# Reading substitutions in a minibinder against an HNH domain-containing protein

The starting design is a 94-residue helical minibinder that rests mainly its third helix against the target, an HNH domain-containing protein.

Target sequence: MDQEGLLFPKSGTKKKRKKHMKSILSGDQPGICYLCGSRQRIEDHHIFFGTGSRTKSEEYGMKAHLCADCHREGPEAVHRYREADLYLKRTAQRQFEKNHTRQQFREIFGKSYLE

Starting design: QLSPEDRELIRRARRVIRRLRRTLDLSESQRNFLRYLIDIDGDDAEGIRIRGRITLIAILRRGRYAFSEALLRAAREARSAEEFVDRFERIVGQ

Co-folded model of the target and the binder:
Amino acid sequence: MDQEGLLFPKSGTKKKRKKHMKSILSGDQPGICYLCGSRQRIEDHHIFFGTGSRTKSEEYGMKAHLCADCHREGPEAVHRYREADLYLKRTAQRQFEKNHTRQQFREIFGKSYLE
Amino acid sequence: QLSPEDRELIRRARRVIRRLRRTLDLSESQRNFLRYLIDIDGDDAEGIRIRGRITLIAILRRGRYAFSEALLRAAREARSAEEFVDRFERIVGQ
Repeated sequence: MDQEGLLFPKSGTKKKRKKHMKSILSGDQPGICYLCGSRQRIEDHHIFFGTGSRTKSEEYGMKAHLCADCHREGPEAVHRYREADLYLKRTAQRQFEKNHTRQQFREIFGKSYLE
Repeated sequence: QLSPEDRELIRRARRVIRRLRRTLDLSESQRNFLRYLIDIDGDDAEGIRIRGRITLIAILRRGRYAFSEALLRAAREARSAEEFVDRFERIVGQ
């Protein structure tokens, strides 16, 4: 009897569960800005840029929910405020390094934001 | 971990945030997010500084409180977490 094995290979179900995995950032929630708590105009922010980095960002949950003001439009937006950008990168790296090495982080994302 | 100076700075920052929560007319989501920042406290001084700063600026821009302009200026001009807390305490303590 191999019905359990047949159910496990359904790629759509497993792929959908991977797409719904939480951000690596503790406390990140759909519909709520990670940086300011706003519930308005929430966008997906990929913490690490670049084609290869974006793909790995999806695999490791290197994303955050940000309102448009914190993401792109406001004076404190990640795209304008270096400290907010670096904060997200460092926090994501700390979480990644709970289960991986700093060298693995450098290989995947290009450099270390810690030390 | 955190130095004694960093832990004291976090305690001071939390007092300012709690006072602002009591003083300001906050939306439900703003109140919940500030409570979240205070309650998750772990020893994340950087998170309190960055997320707290951004949240307070967003709140102050919507309000017409007597000290809003001074707080907004302090939030943008402070060059360190210590300066941020010092200026906020001075302004809120008035």

On binder helix 3, Glu46, Arg49 and Arg53 form salt bridges, Ile50 lies against target Glu83 and Tyr87, and Arg51, Ile54 and Thr55 gather around target Leu35. Phe33, on helix 2, meets the same target loop. Below, residues are the binder's unless assigned to the target.

All structures and outcomes here are computed predictions, with nothing measured in a laboratory.

## F33S

Problem: Phe33 covers the target loop from Tyr34 to Gly37. Should F33S be considered a downgrade from the starting design?

Solution: No, it is a large predicted upgrade and becomes the working design. Ser33 hydrogen-bonds to the backbone of target Cys36, Tyr36 settles against target Tyr34 and Gly37, and Arg51 shifts a hydrogen bond from target Tyr34 to target Tyr87. Removing the ring may make room for Tyr36.

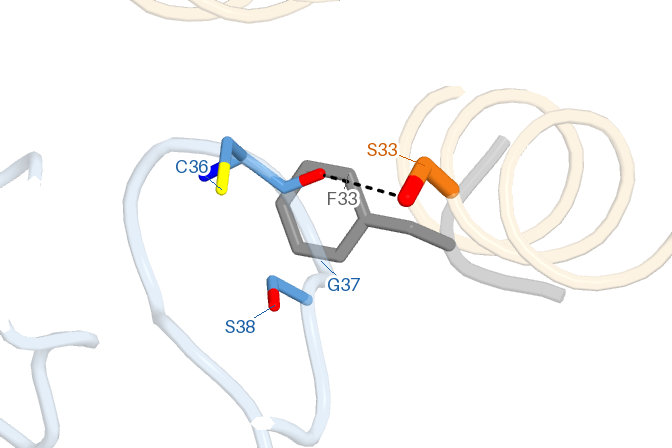
F33S near target Cys36, Gly37 and Ser38, with the old binder overlaid on the new pose (old side chain gray, new orange, target blue). Each close-up shows one of several predicted models, with close polar atoms joined by dashes; the discussion ignores those that don't recur across predictions.

## I40T+A58K+R62E

Problem: Ile40 on helix 2 touches target Tyr34; Ala58 and Arg62 on helix 3 lack steady target contacts. Does I40T+A58K+R62E compromise predicted binding?

Solution: No, predicted binding strengthens, and all three substitutions are kept. Lys58 lies against target Cys36 and forms a salt bridge with target Asp69, while Thr40 and Glu62 make no lasting contact. The charge pair may help, but its contribution is not isolated.

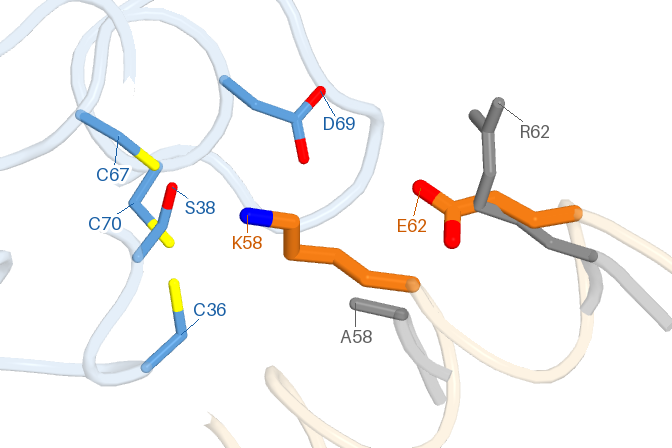
A58K and R62E, with target Cys36, Cys67 and Asp69.

## Q1N+Q30E+L37F

Problem: Terminal Gln1 and helix 2's Gln30 have no steady target partner, and Leu37 grazes target Leu35. Could Q1N+Q30E+L37F weaken the interaction?

Solution: Yes, it is predicted to, so the working design stands. None of the new residues engages the target, and Tyr36 loses a hydrogen bond to the backbone of target Cys33. Phe37 might disturb its neighbor, though any of the three could be responsible.

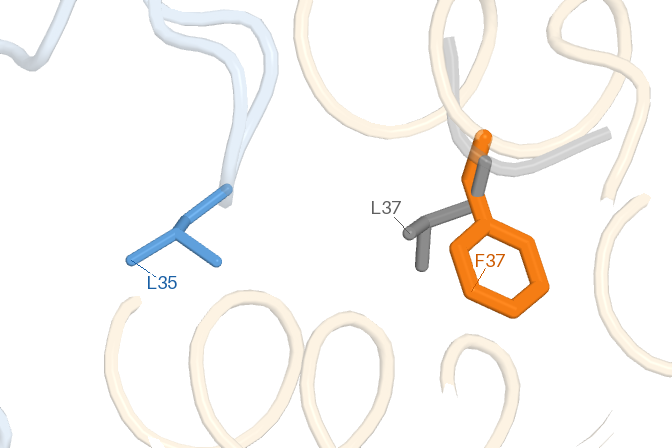
L37F beside target Leu35.

## L37Y

Problem: Leu37, on helix 2, only brushes target Leu35. Should L37Y go into an affinity-maturation round?

Solution: No; it undermines predicted binding. Tyr37 finds no stable target contact. The contacts explain little, but together with the Phe37 mutant, this suggests that aromatic rings fit poorly here.

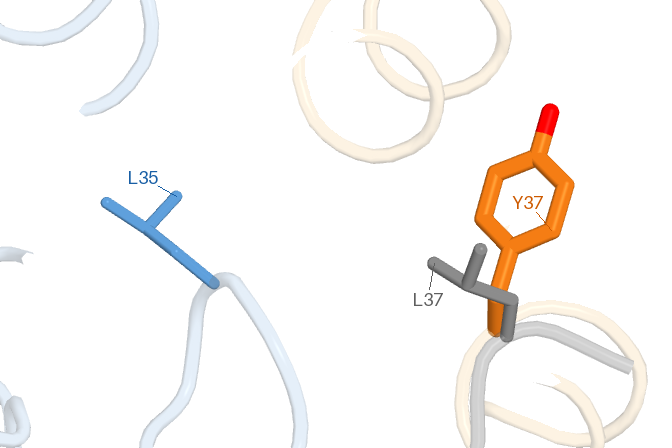
L37Y beside target Leu35.

## R53Q

Problem: Arg53 pairs with target Glu76 and both touches and hydrogen-bonds to target Tyr81. Is R53Q a downgrade from the working design?

Solution: No, it is essentially a lateral move in the prediction, and Arg53 stays. Gln53 loses the salt bridge but retains both interactions with target Tyr81, suggesting that the charge is dispensable.

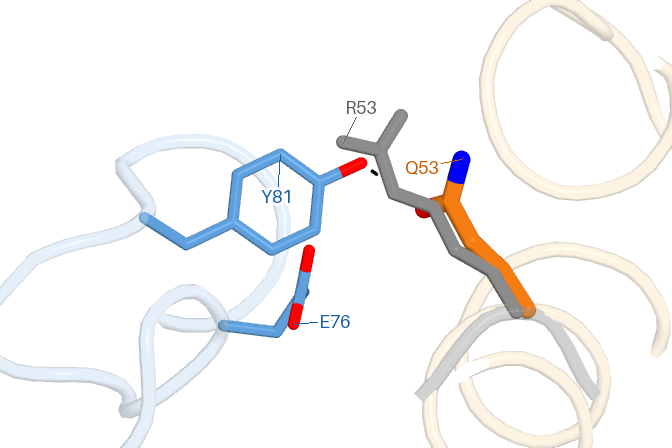
R53Q with target Glu76 and Tyr81.

## L37V

Problem: Leu37 sits at the fringe of target Leu35. Does L37V compromise modelled binding?

Solution: No, modelled binding is about the same, and Leu37 remains. Val37 makes no steady contact. Elsewhere, gains such as Ile50 meeting target Tyr81 may offset losses such as Ser33's hydrogen bond. A smaller aliphatic residue seems acceptable here.

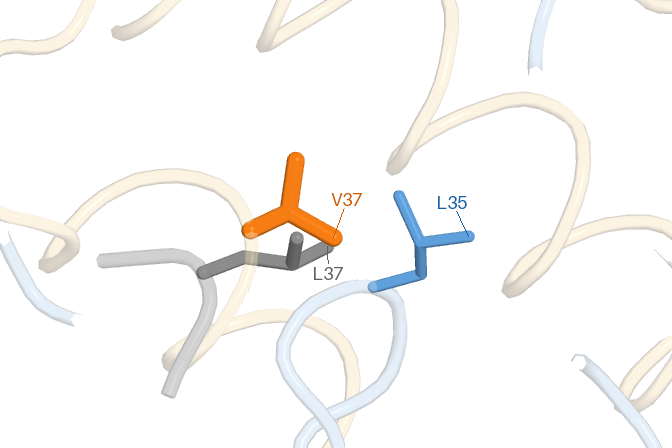
L37V beside target Leu35.

## Y36M

Problem: Tyr36 nestles against target Ile32, Tyr34, Cys36 and Gly37, hydrogen-bonding to that loop's backbone. Could Y36M weaken the interaction?

Solution: Yes, weaker binding is expected, so Tyr36 stays. Met36 reaches only target Cys36 and Gly37, without the hydrogen bonds, and Glu46 loses its salt bridge to target Arg94. A flexible chain probably covers this loop less well than a ring.

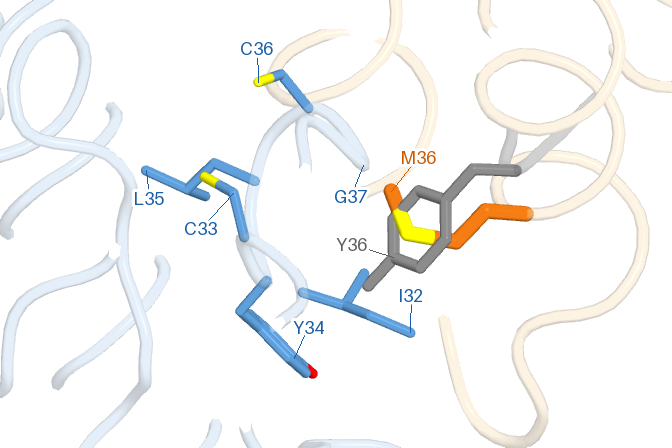
Y36M against the target loop from Ile32 to Gly37.

## R51D

Problem: Arg51 hydrogen-bonds to target Tyr34 and lies across target Tyr34 and Leu35. Should R51D be carried forward?

Solution: No; predicted binding falls sharply. The mutant cannot be placed reliably on the target, so its contacts are unknown. A short, acidic aspartate plausibly replaces neither arginine's reach nor its hydrogen-bond donors.

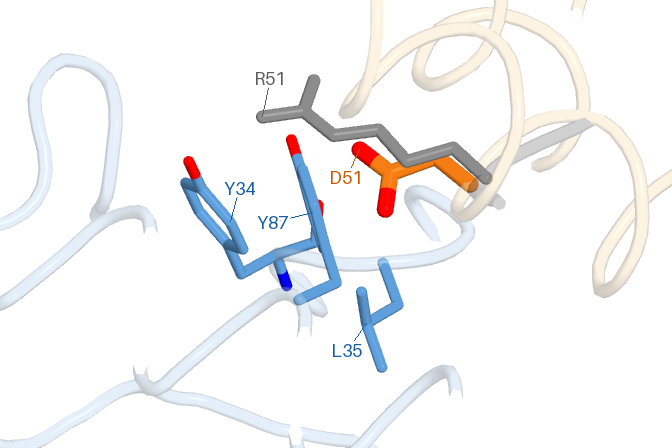
R51D overlaid on the earlier design's pose, with target Tyr34, Leu35 and Tyr87.

## R51L+K58H+R61K

Problem: Along helix 3, Arg51 contacts target Tyr34 and Leu35, Lys58 pairs with target Asp69, and Arg61 touches target Pro75. Should R51L+K58H+R61K count as a downgrade?

Solution: Yes, a large predicted downgrade, and it is dropped. Leu51 touches target Leu35 and Tyr87 without a hydrogen bond, His58 merely skims target Cys36 and Ser38, and Lys61 disengages. The salt bridges from positions 46 and 58 disappear. Lost polar contacts probably matter, but no single substitution can be blamed.

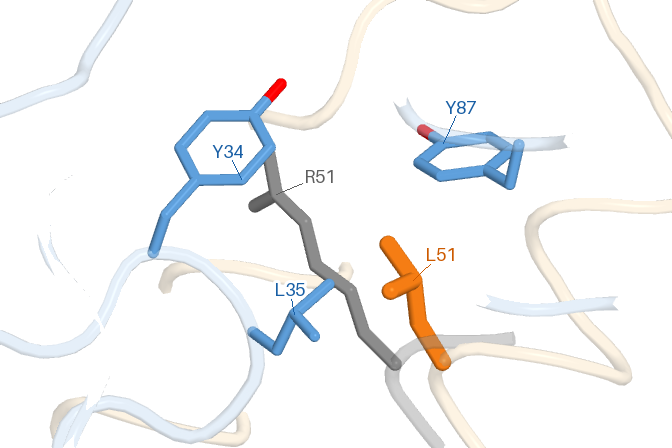
R51L with target Tyr34, Leu35 and Tyr87.

## R53H

Problem: Arg53 spans target Glu76 and Tyr81. Does R53H compromise computed binding?

Solution: Yes, computed binding suffers, and Arg53 is retained. His53 still touches target Tyr81 but forms neither the hydrogen bond nor the salt bridge, although Arg61 now pairs with target Glu76. Since glutamine is tolerated, histidine's rigid shape or the missing hydrogen bond is a likelier cause than charge.

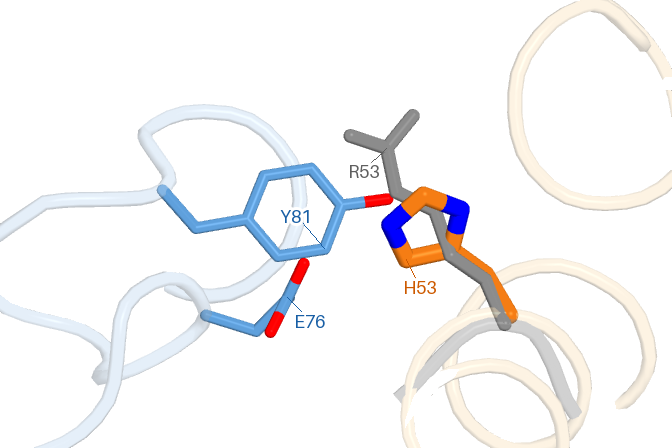
R53H with target Glu76 and Tyr81.

## D41I

Problem: Asp41, in the loop after helix 2, has no steady target contact. Could D41I weaken the interaction?

Solution: Unlikely; it is predicted to strengthen it, and it joins the working design. Ile41 also stays off the target. Ser33 now hydrogen-bonds to the backbone of target Gly37, and Tyr36 trades its backbone partners, target Cys33 and Tyr34, for target Gly27. The benefit seems indirect, perhaps through repositioning of helix 2.

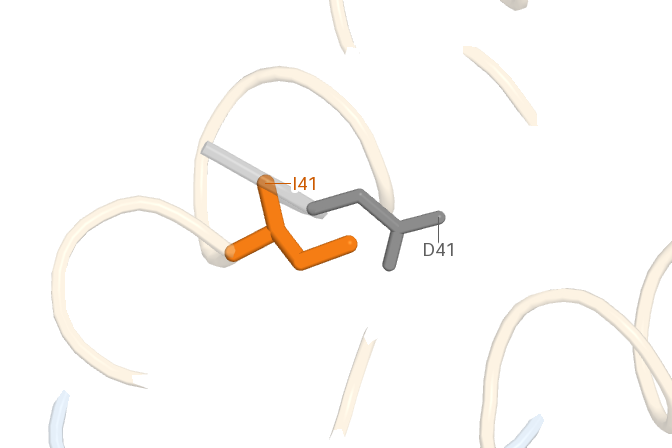
D41I, with no target residue close enough to draw.

## D43E

Problem: Asp43, in the same loop, hydrogen-bonds to target Gln95. Should D43E go into an affinity-maturation round?

Solution: It is optional; predicted binding seems unaffected, and Asp43 stays. Glu43 keeps that bond, touches target Ser26 and adds a salt bridge to target Lys98. The cost of ordering a longer side chain may cancel these gains.

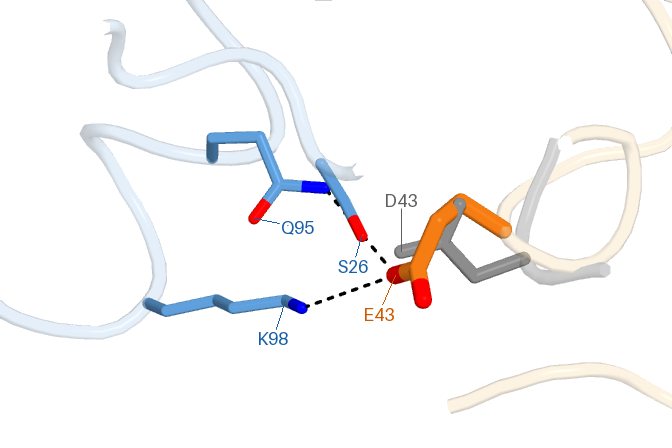
D43E with target Ser26, Gln95 and Lys98.

## R61W

Problem: Arg61 now only grazes target Pro75. Is R61W a downgrade from the working design?

Solution: Yes, it is a predicted downgrade and is set aside. Trp61 does rest against target Pro75, as aromatic rings often do with proline, so the contacts leave the decline unexplained.

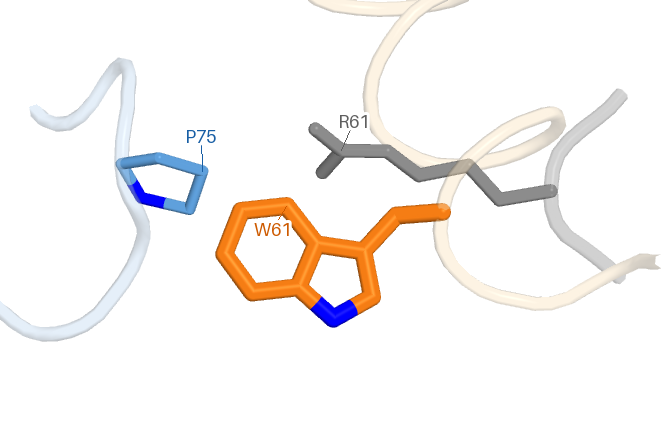
R61W beside target Pro75.

## S33Y+Y36E+R53S

Problem: Ser33 holds target Gly37, Tyr36 contacts target Gly27, Ile32, Tyr34 and Gly37, and Arg53 pairs with target Glu76. Does S33Y+Y36E+R53S compromise predicted binding?

Solution: Yes, predicted binding is severely compromised, and none is kept. Tyr33 touches target Gly37 without hydrogen-bonding, Glu36 scarcely reaches target Ile32 and Arg39, and Ser53 loses contact. Poorer coverage of the target loop probably contributes, though the three effects cannot be separated.

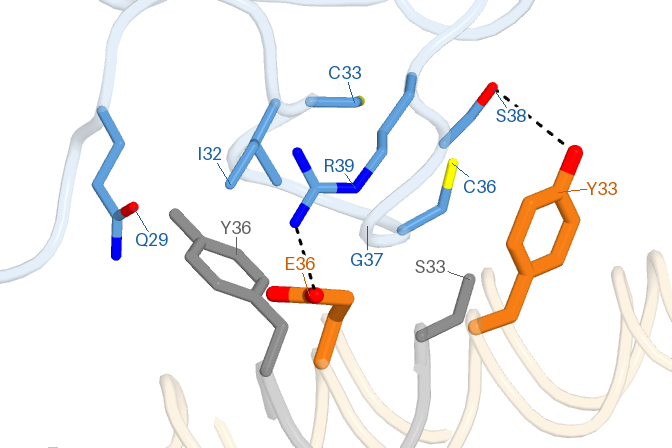
S33Y and Y36E near target Ile32, Gly37 and Arg39.

## A13L+K58A+A70R

Problem: Ala13 (helix 1) and Ala70 (helix 4) lack target partners, while Lys58 contacts target Cys36 and Asp69. Could A13L+K58A+A70R weaken the interaction?

Solution: Yes, the modelled interaction weakens, and the working design is unchanged. No new residue engages the target, and Arg51 slips off target Leu35. This fits a useful salt bridge at position 58, although the other substitutions may contribute.

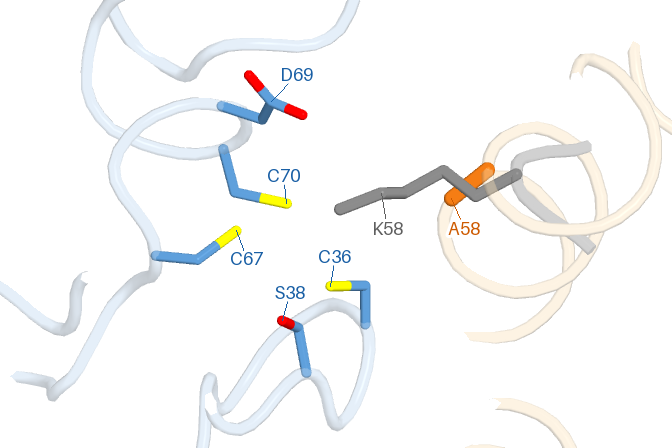
K58A near target Cys36, Cys67 and Asp69.

## Y36F

Problem: Tyr36 lies against target Ile32, Tyr34 and Gly37 and hydrogen-bonds to the backbone of target Gly27. Should Y36F be carried forward?

Solution: It is optional; computed binding is similar, and Tyr36 stays. Phe36 preserves the packing without the hydrogen bond, suggesting that the ring matters more than the hydroxyl.

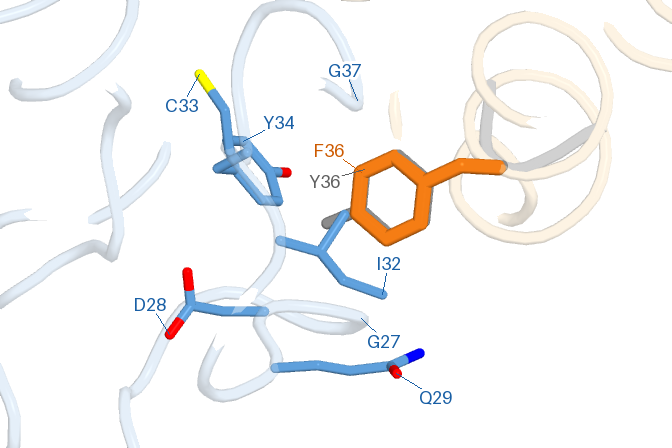
Y36F with target Gly27, Ile32, Tyr34 and Gly37.

## What this target wants from a binder

The best design carries F33S+I40T+D41I+A58K+R62E. It has a confidently modelled interface and is predicted to bind far better than the start.

Final design: QLSPEDRELIRRARRVIRRLRRTLDLSESQRNSLRYLIDTIGDDAEGIRIRGRITLIKILREGRYAFSEALLRAAREARSAEEFVDRFERIVGQ

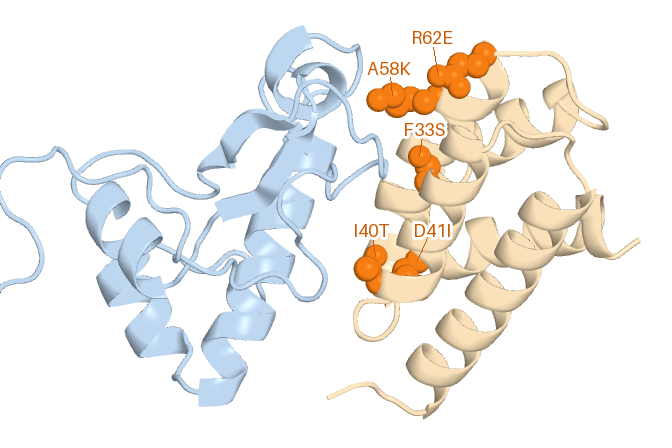
The final complex, with the target pale blue, the binder pale orange and side chains that differ from the start as orange spheres.

Against the target loop from Ile32 to Gly37, the predictions favor a small residue such as serine at binder position 33, an aromatic ring at 36 and arginine at 51. Along helix 3, they favor arginine or glutamine at 53 and probably lysine at 58, facing target Asp69. Just off the interface, they prefer leucine or valine at 37 and isoleucine over aspartate at 41.

Other modelled contacts remain untested by substitution: Glu46 pairs with target Arg90 and Arg94, Arg49 pairs with target Glu83, and Ile50 and Ile54 supply hydrophobic packing.

The predictions disfavor aromatic rings at 33 and 37, methionine at 36, aspartate at 51, histidine at 53 and tryptophan at 61. Extra contacts alone, as at 43 and 61, do not guarantee better predicted binding.